Interviewer: How does this starting minibinder sit on its target, ribosomal RNA small subunit methyltransferase D from Pseudomonadota?

Target: MNTSSIRIIGGRNKSYRIVFRASPDLRPTSDRAKETLFSWLQFEIENKSCLDLFAGTGGLGLEALSRGAKHVTFVEKEKVLHLNILKNINRLGHKNNIEIIHNDAFRWLKTNKRTFDYIFLDPPFDKVEYTDLLSKIYESKIINDGGKVFLETNKHAKLKLSDSRKILKNKIIGDVRLMILQ

Starting design: PPDYSNLSDLDRTVLRFLLEEFPDFRAQVPADMSDEEALEKALESRGEFADEPDFQELLAIVESNRN

A model of the two together, with the target as the first chain:
């Protein structure tokens, strides 16, 4: 079996290795990208509620927990990945302030009643239309007042934002673009 | 009496996974059974699911989190 690992970069769980089975459809956020995102959030993440909507390995949500997020919801449709997130949360000792949901992201959005301060969007690059995804996020009213959306795309992705959205951060690292929207 | 009103978020996540992924276990859990009772039933069913590694691993999580 082909396994790989990524690590938690900062916070109380720094250097913990998230082991997972390698897959063409699984592209974890790089260490540089995570460090960049969480440097942008370093004075804001503590005691906040976060959503890791395309959780994959759970790397973004687990990083948020390590850095003091109050609550993290993980959504992951693949059974093996969902179970792996649960196992890593257990090994890290996070017994509460988590929710791990085995569902398709779009299906879950239709029934979700929770709201979040930060939403992490790291969908597979060629499986989601970004403008449509953002429209669904905004229309579902799952963002708390002052809340923000993190989006990771390939650097050439086309994206239309309504005039009411603000781009707070926008940076290319390697082949990906990182954005924070409000 | 034991205080099962304090099931952790992790315990409830484990229960959901068990109910979703193991139909033979789900069949043993009526819709009106409490989460605590369902987890106790999962622990009592350990032998029945001896050949299911994921079931056993999930039970170990529940056991490690009991007070």
């Amino acid at each position: 079996m082909n396994t790989s690992s990524i690590r938690i970069i900062g916070g109380r769980n720094k250097s913990y290795r998230i082991v997972f089975r390698a897959s063409p459809d699984l592209r974890p956020t790089s260490d540089r990208a995570k460090e960049t995102l969480f440097s942008w959030l370093q004075f804001e993440i503590e005691n906040k509620s976060c959503l890791d909507l395309f959780a994959g390995t759970g790397g973004l949500g687990l990083e948020a927990l390590s850095r003091g997020a109050k609550h993290v919801t993980f959504v992951e449709k693949e059974k093996v990945l969902h179970l792996n997130i649960l196992k890593n949360i257990n090994r890290l000792g996070h017994k509460n302030n988590i929710e791990i949901i085995h569902n398709d992201a779009f299906r879950w959005l239709k029934t979700n009643k929770r709201t979040f301060d930060y939403i992490f969007l790291d969908p597979p690059f060629d499986k989601v239309e970004y403008t449509d995804l953002l429209s669904k996020i905004y229309e579902s009213k799952i963002i708390n007042d002052g809340g923000k959306v993190f989006l990771e795309t390939n650097k050439h992705a086309k994206l239309k934002l309504s005039d009411s959205r603000k781009i707070l951060k926008n940076k290319i690292i390697g082949d990906v673009r990182l954005m924070i929207l409000q | 009496p034991p205080d099962y009103s304090n099931l952790s978020d992790l315990d409830r996540t484990v229960l959901r996974f068990l109910l979703e992924e193991f139909p033979d276990f789900r069949a043993q859990v009526p819709a009106d059974m409490s989460d605590e009772e369902a987890l106790e039933k999962a622990l009592e069913s350990r032998g029945e699911f001896a050949d299911e590694p994921d079931f056993q691993e999930l039970l170990a999580i529940v056991e490690s989190n009991r007070n």

Designer: Every structure and binding effect here is computed; no binder has been made or measured. Along the binder's first helix, D9 and L10 hydrogen-bond to the backbone around target K95, while F17 lies against target K79, H82 and L83. Its fourth helix meets target L83, K87 and N90.

Interviewer: Binder E21 forms a salt bridge with target K79 and a hydrogen bond with H102; S34 makes no lasting contact. Do E21H and S34P leave affinity intact?

Designer: Predicted affinity actually increases, making this mutant the working design. H21 loses the salt bridge but keeps the hydrogen bond, and both it and E20 now rest against target H102. That packing may explain the gain, though proline could also stiffen its loop.

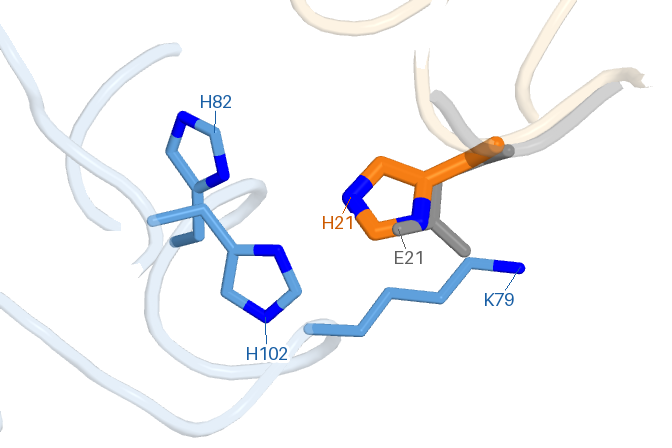
E21H beside target K79, H82 and H102, with the old side chain gray, the new orange and target residues blue. Dashes in these pictures mark polar contacts in a single prediction; the text counts only contacts that most of the models share.

Interviewer: D9 bonds to the target backbone from K95 to I98, L58 touches target L83 and L86, and N65 touches K95. Do D9N, L58I and N65D do anything to binding?

Designer: Yes, they greatly weaken predicted binding. N9 and I58 keep similar contacts, and D65 adds a salt bridge to target K95. H21 and D54 lose some packing, but the contacts don't clearly explain such a fall.

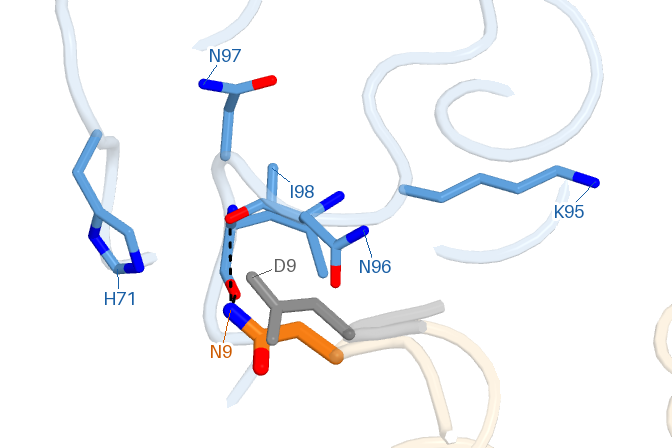
D9N beside target K95, N96, N97 and I98.

Interviewer: R16 grazes target E99 and I100, while E20 and H21 both hold target H102. Are R16K, E20S and H21E worth it?

Designer: Probably not; binding is predicted to fall. K16 has no lasting contact, S20 only brushes target H102, and E21 bonds to that ring without packing against it. Leaving it less covered is the likely cost.

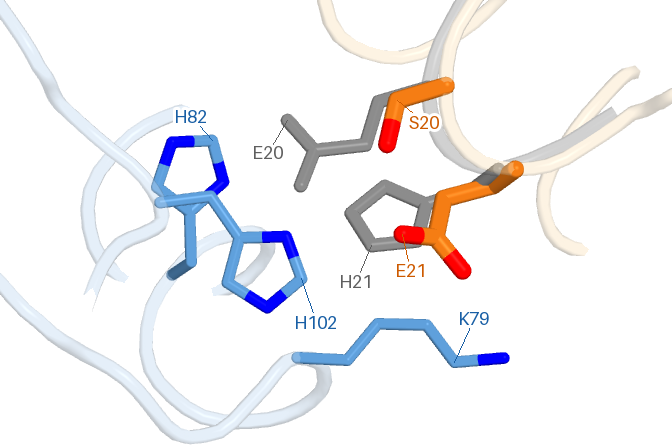
H21E and E20S beside target K79, H82 and H102.

Interviewer: T13 rests on target L86 and I100, E20 bonds to H102, and P53 has no steady partner. Does affinity survive T13N, E20L and P53E?

Designer: It is predicted to rise, and all three swaps join the working design. N13 hydrogen-bonds to the backbone of target I98 and I100, while L20 lies against H102. An amide plausibly suits that exposed strand edge, though no swap is isolated.

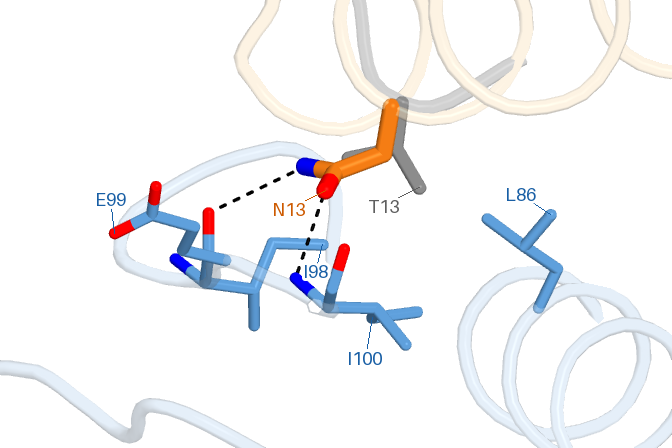
T13N beside target L86, I98, E99 and I100.

Interviewer: Neither E40 nor N67 steadily touches the target. Do E40A and N67Q do anything at all?

Designer: Not really; predicted binding is about the same, presumably because the replacements make no lasting contact either. Neither is kept.

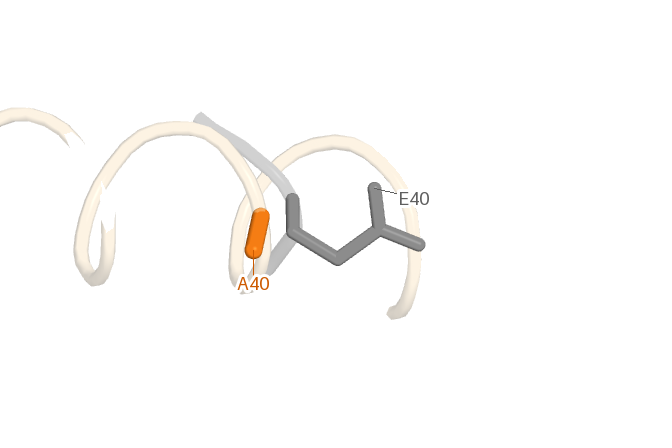
E40A, with no target residue near enough to draw.

Interviewer: D9 holds the target's loop backbone, L10 nestles against target N90, K95 and I98, and E57 pairs with K87. Are D9A, L10R and E57K worthwhile?

Designer: Probably not; predicted binding falls sharply. No reliable pose emerges, but removing two acids and adding two bases near target lysines could cause repulsion.

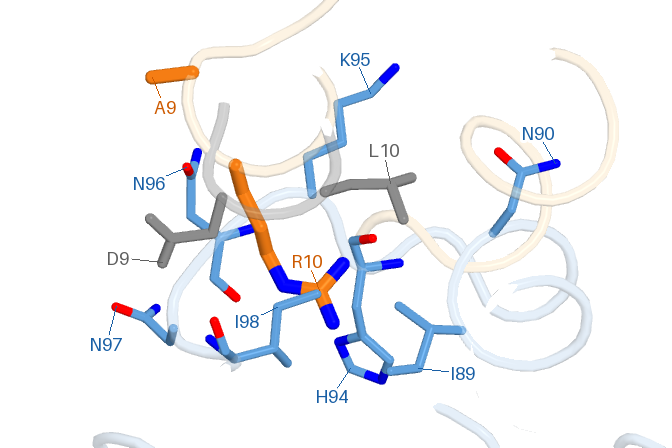
L10R and D9A laid onto the earlier pose, beside target N90, K95, N96 and I98.

Interviewer: N13 bonds to the target strand, H21 touches target K79 and H102, and E57 pairs with K87. Do N13W, H21Y and E57Q leave affinity intact?

Designer: No, predicted affinity drops steeply, and the binder's placement is uncertain. Tryptophan may be too bulky beside the strand, though the other swaps could contribute.

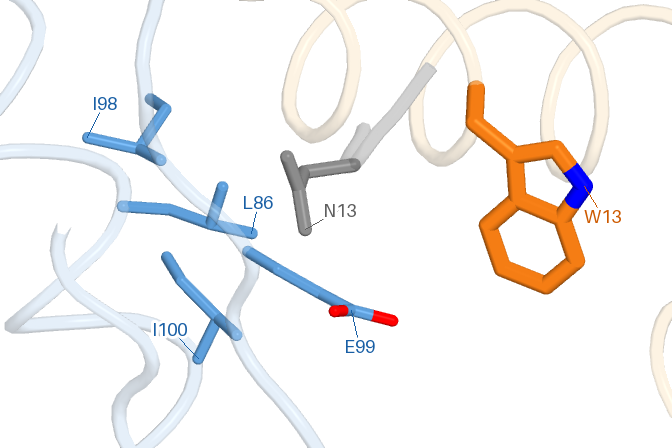
N13W laid onto the earlier pose, beside target L86, I98, E99 and I100.

Interviewer: L10 sits against target N90, K95 and I98, and V14 skims L86. Do L10A and V14M affect binding?

Designer: Yes, modelled binding is far weaker, with no dependable pose. Alanine may leave a hollow where leucine fits, or methionine may crowd the interface.

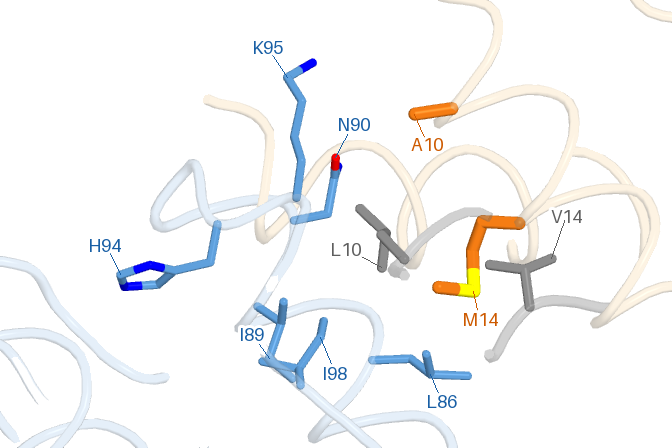
L10A and V14M laid onto the earlier pose, beside target L86, N90, K95 and I98.

Interviewer: N13 bonds to target I98 and I100, and F17 covers target K79, H82, L83 and L86. Are N13S and F17Y worth making?

Designer: Probably not; binding is expected to decline. Y17 keeps the same neighbours, but S13 bonds only to target I100, and L10 loses touch with I98. Serine seems too short to bridge both backbone sites.

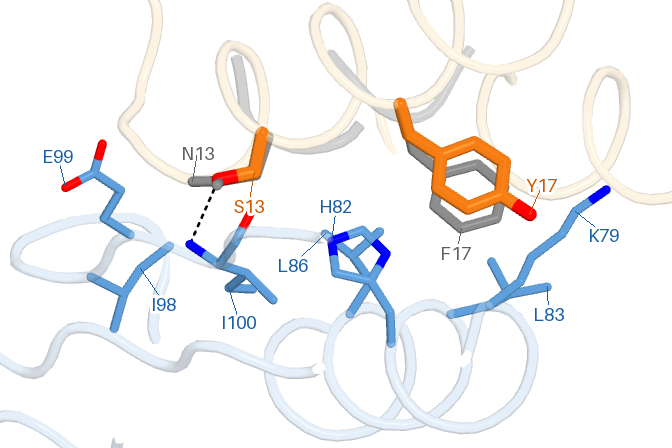
F17Y and N13S beside target H82, L83, L86, I98 and I100.

Interviewer: S8 touches target K95, D9 grips that loop, and D54 meets target L83. Is affinity intact after S8A, D9K and D54F?

Designer: No, a large drop is predicted, and no trustworthy pose shows the new contacts. Lysine may be a poor substitute for a short acid against the loop backbone.

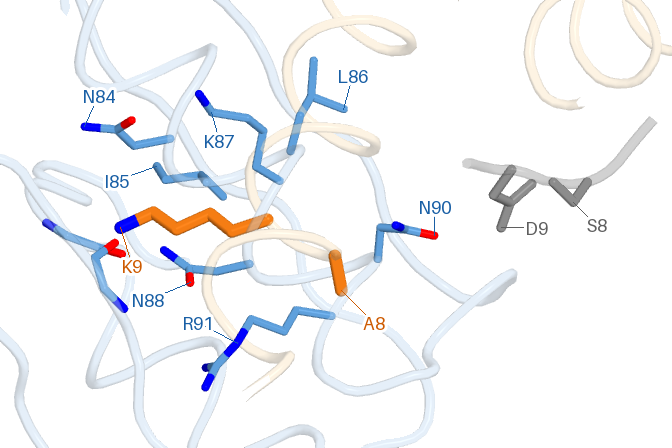
D9K and S8A laid onto the earlier pose, with target residues including L86, K87 and N90.

Interviewer: With D9 on that loop and D54 on target L83, do D9N and D54Q change anything?

Designer: Yes, predicted binding weakens greatly, and the pose is unresolved. Both swaps remove negative charge, which may matter on this lysine-rich surface.

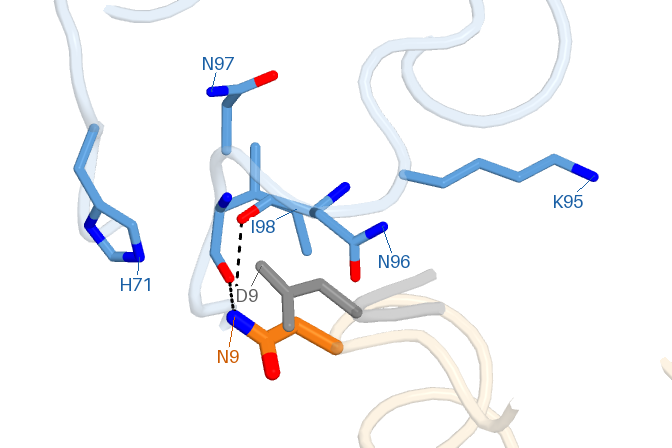
D9N with target H71, K95, N96, N97 and I98.

Interviewer: L10 shares a backbone hydrogen bond with target K95, E57 pairs with K87, and I61 touches N90. Are L10F, E57M and I61V worth it?

Designer: Probably not; predicted binding is much poorer, and the pose shifts. F10 reaches target L86 and I89 but loses the backbone bond, M57 touches K87 without a salt bridge, and V61 loses steady contact. The larger ring may push the binder out of position.

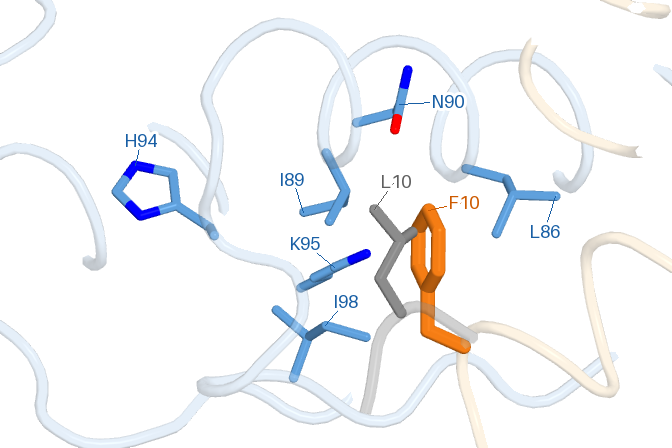
L10F beside target L86, I89, N90 and K95.

Interviewer: D9 holds the target loop, and L20 covers target H102. Do D9N and L20V preserve affinity?

Designer: No, computed affinity drops sharply. N9 still bonds to the loop, but V20 hardly reaches target H102, and N13 loses its bond to I98. Every mutant containing D9N fares far worse, suggesting the charge matters, although that swap never appears alone.

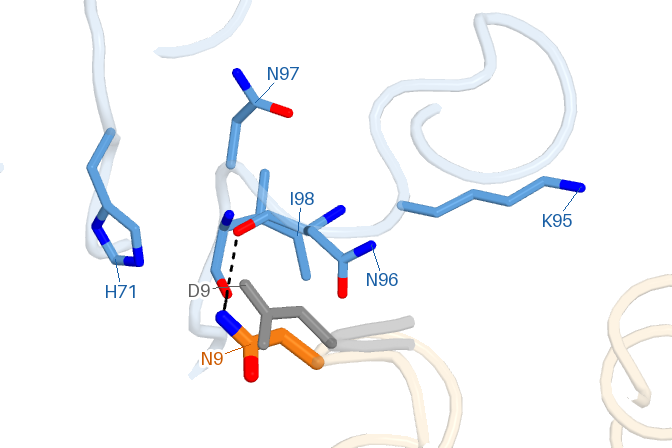
D9N near target K95, N96, N97 and I98.

Interviewer: L10 lies against target N90, K95 and I98, and F17 against the target helix. Do L10M and F17Y do anything?

Designer: Yes, they greatly weaken predicted binding, leaving no convincing pose. F17Y also appears in a milder loss, so suspicion falls on methionine, which may fit less snugly than branched leucine.

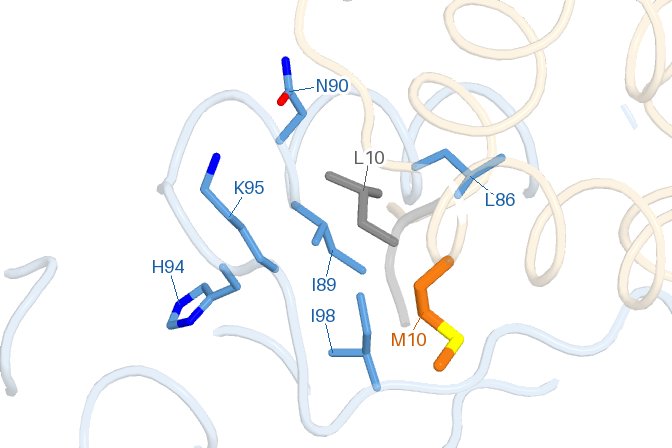
L10M laid onto the earlier pose, beside target N90, K95 and I98.

Interviewer: N13 bonds to the target strand, H21 meets target K79 and H102, and E57 pairs with K87. Are N13M, H21W and E57D worth trying?

Designer: Probably not; weaker binding is predicted. W21 still bonds to target H102 and reaches H82 and L83, and D57 keeps the salt bridge. But M13 lacks the backbone bonds, and F17 loses target K79 and L83; either could explain the decline.

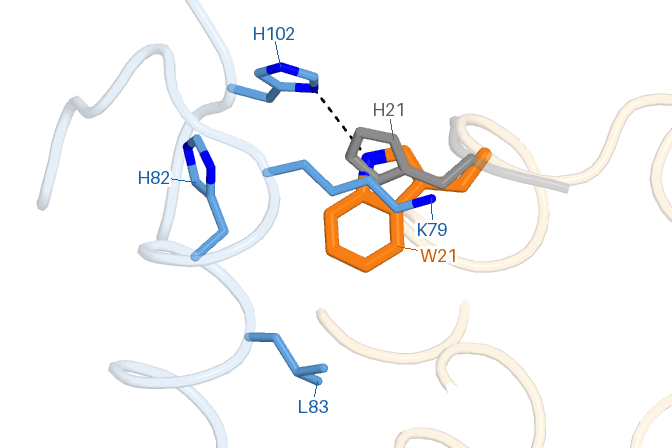
H21W beside target K79, H82, L83 and H102.

Interviewer: Which design comes out best?

Designer: The one carrying T13N, E20L, H21 in place of E21, S34P and P53E. Its modelled interface is confident, and its predicted binding is far better than the start's.

Final design: PPDYSNLSDLDRNVLRFLLLHFPDFRAQVPADMPDEEALEKALESRGEFADEEDFQELLAIVESNRN

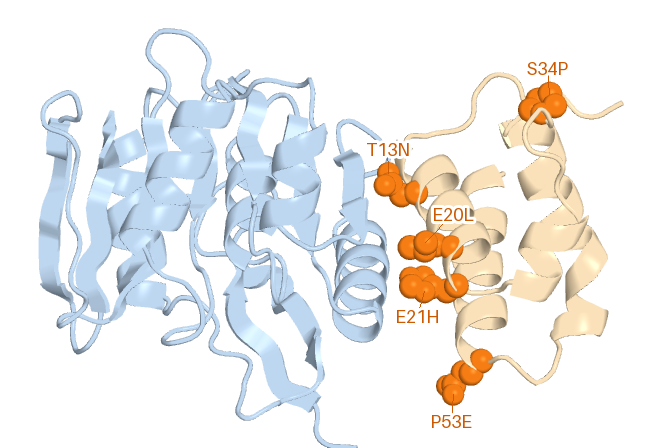
The final complex, with the target pale blue, the binder pale orange and side chains that differ from the start as orange spheres.

Interviewer: So what does this target want from a binder?

Designer: The predictions favor a first helix with aspartate at 9 against the target's loop backbone, leucine at 10 beside it, and asparagine at 13 bonding to the strand edge. Further along, they favor phenylalanine at 17 on the target helix, with leucine at 20 and histidine at 21 around target H102. The fourth helix adds an acid at 57 facing target K87 and hydrophobic packing from L58 and I61.

Because swaps come in groups, these preferences are inferences. Still, the predictions argue against removing the charge at 9, reshaping 10, giving up the amide at 13, shortening 20, or placing positive charge near the target's lysines.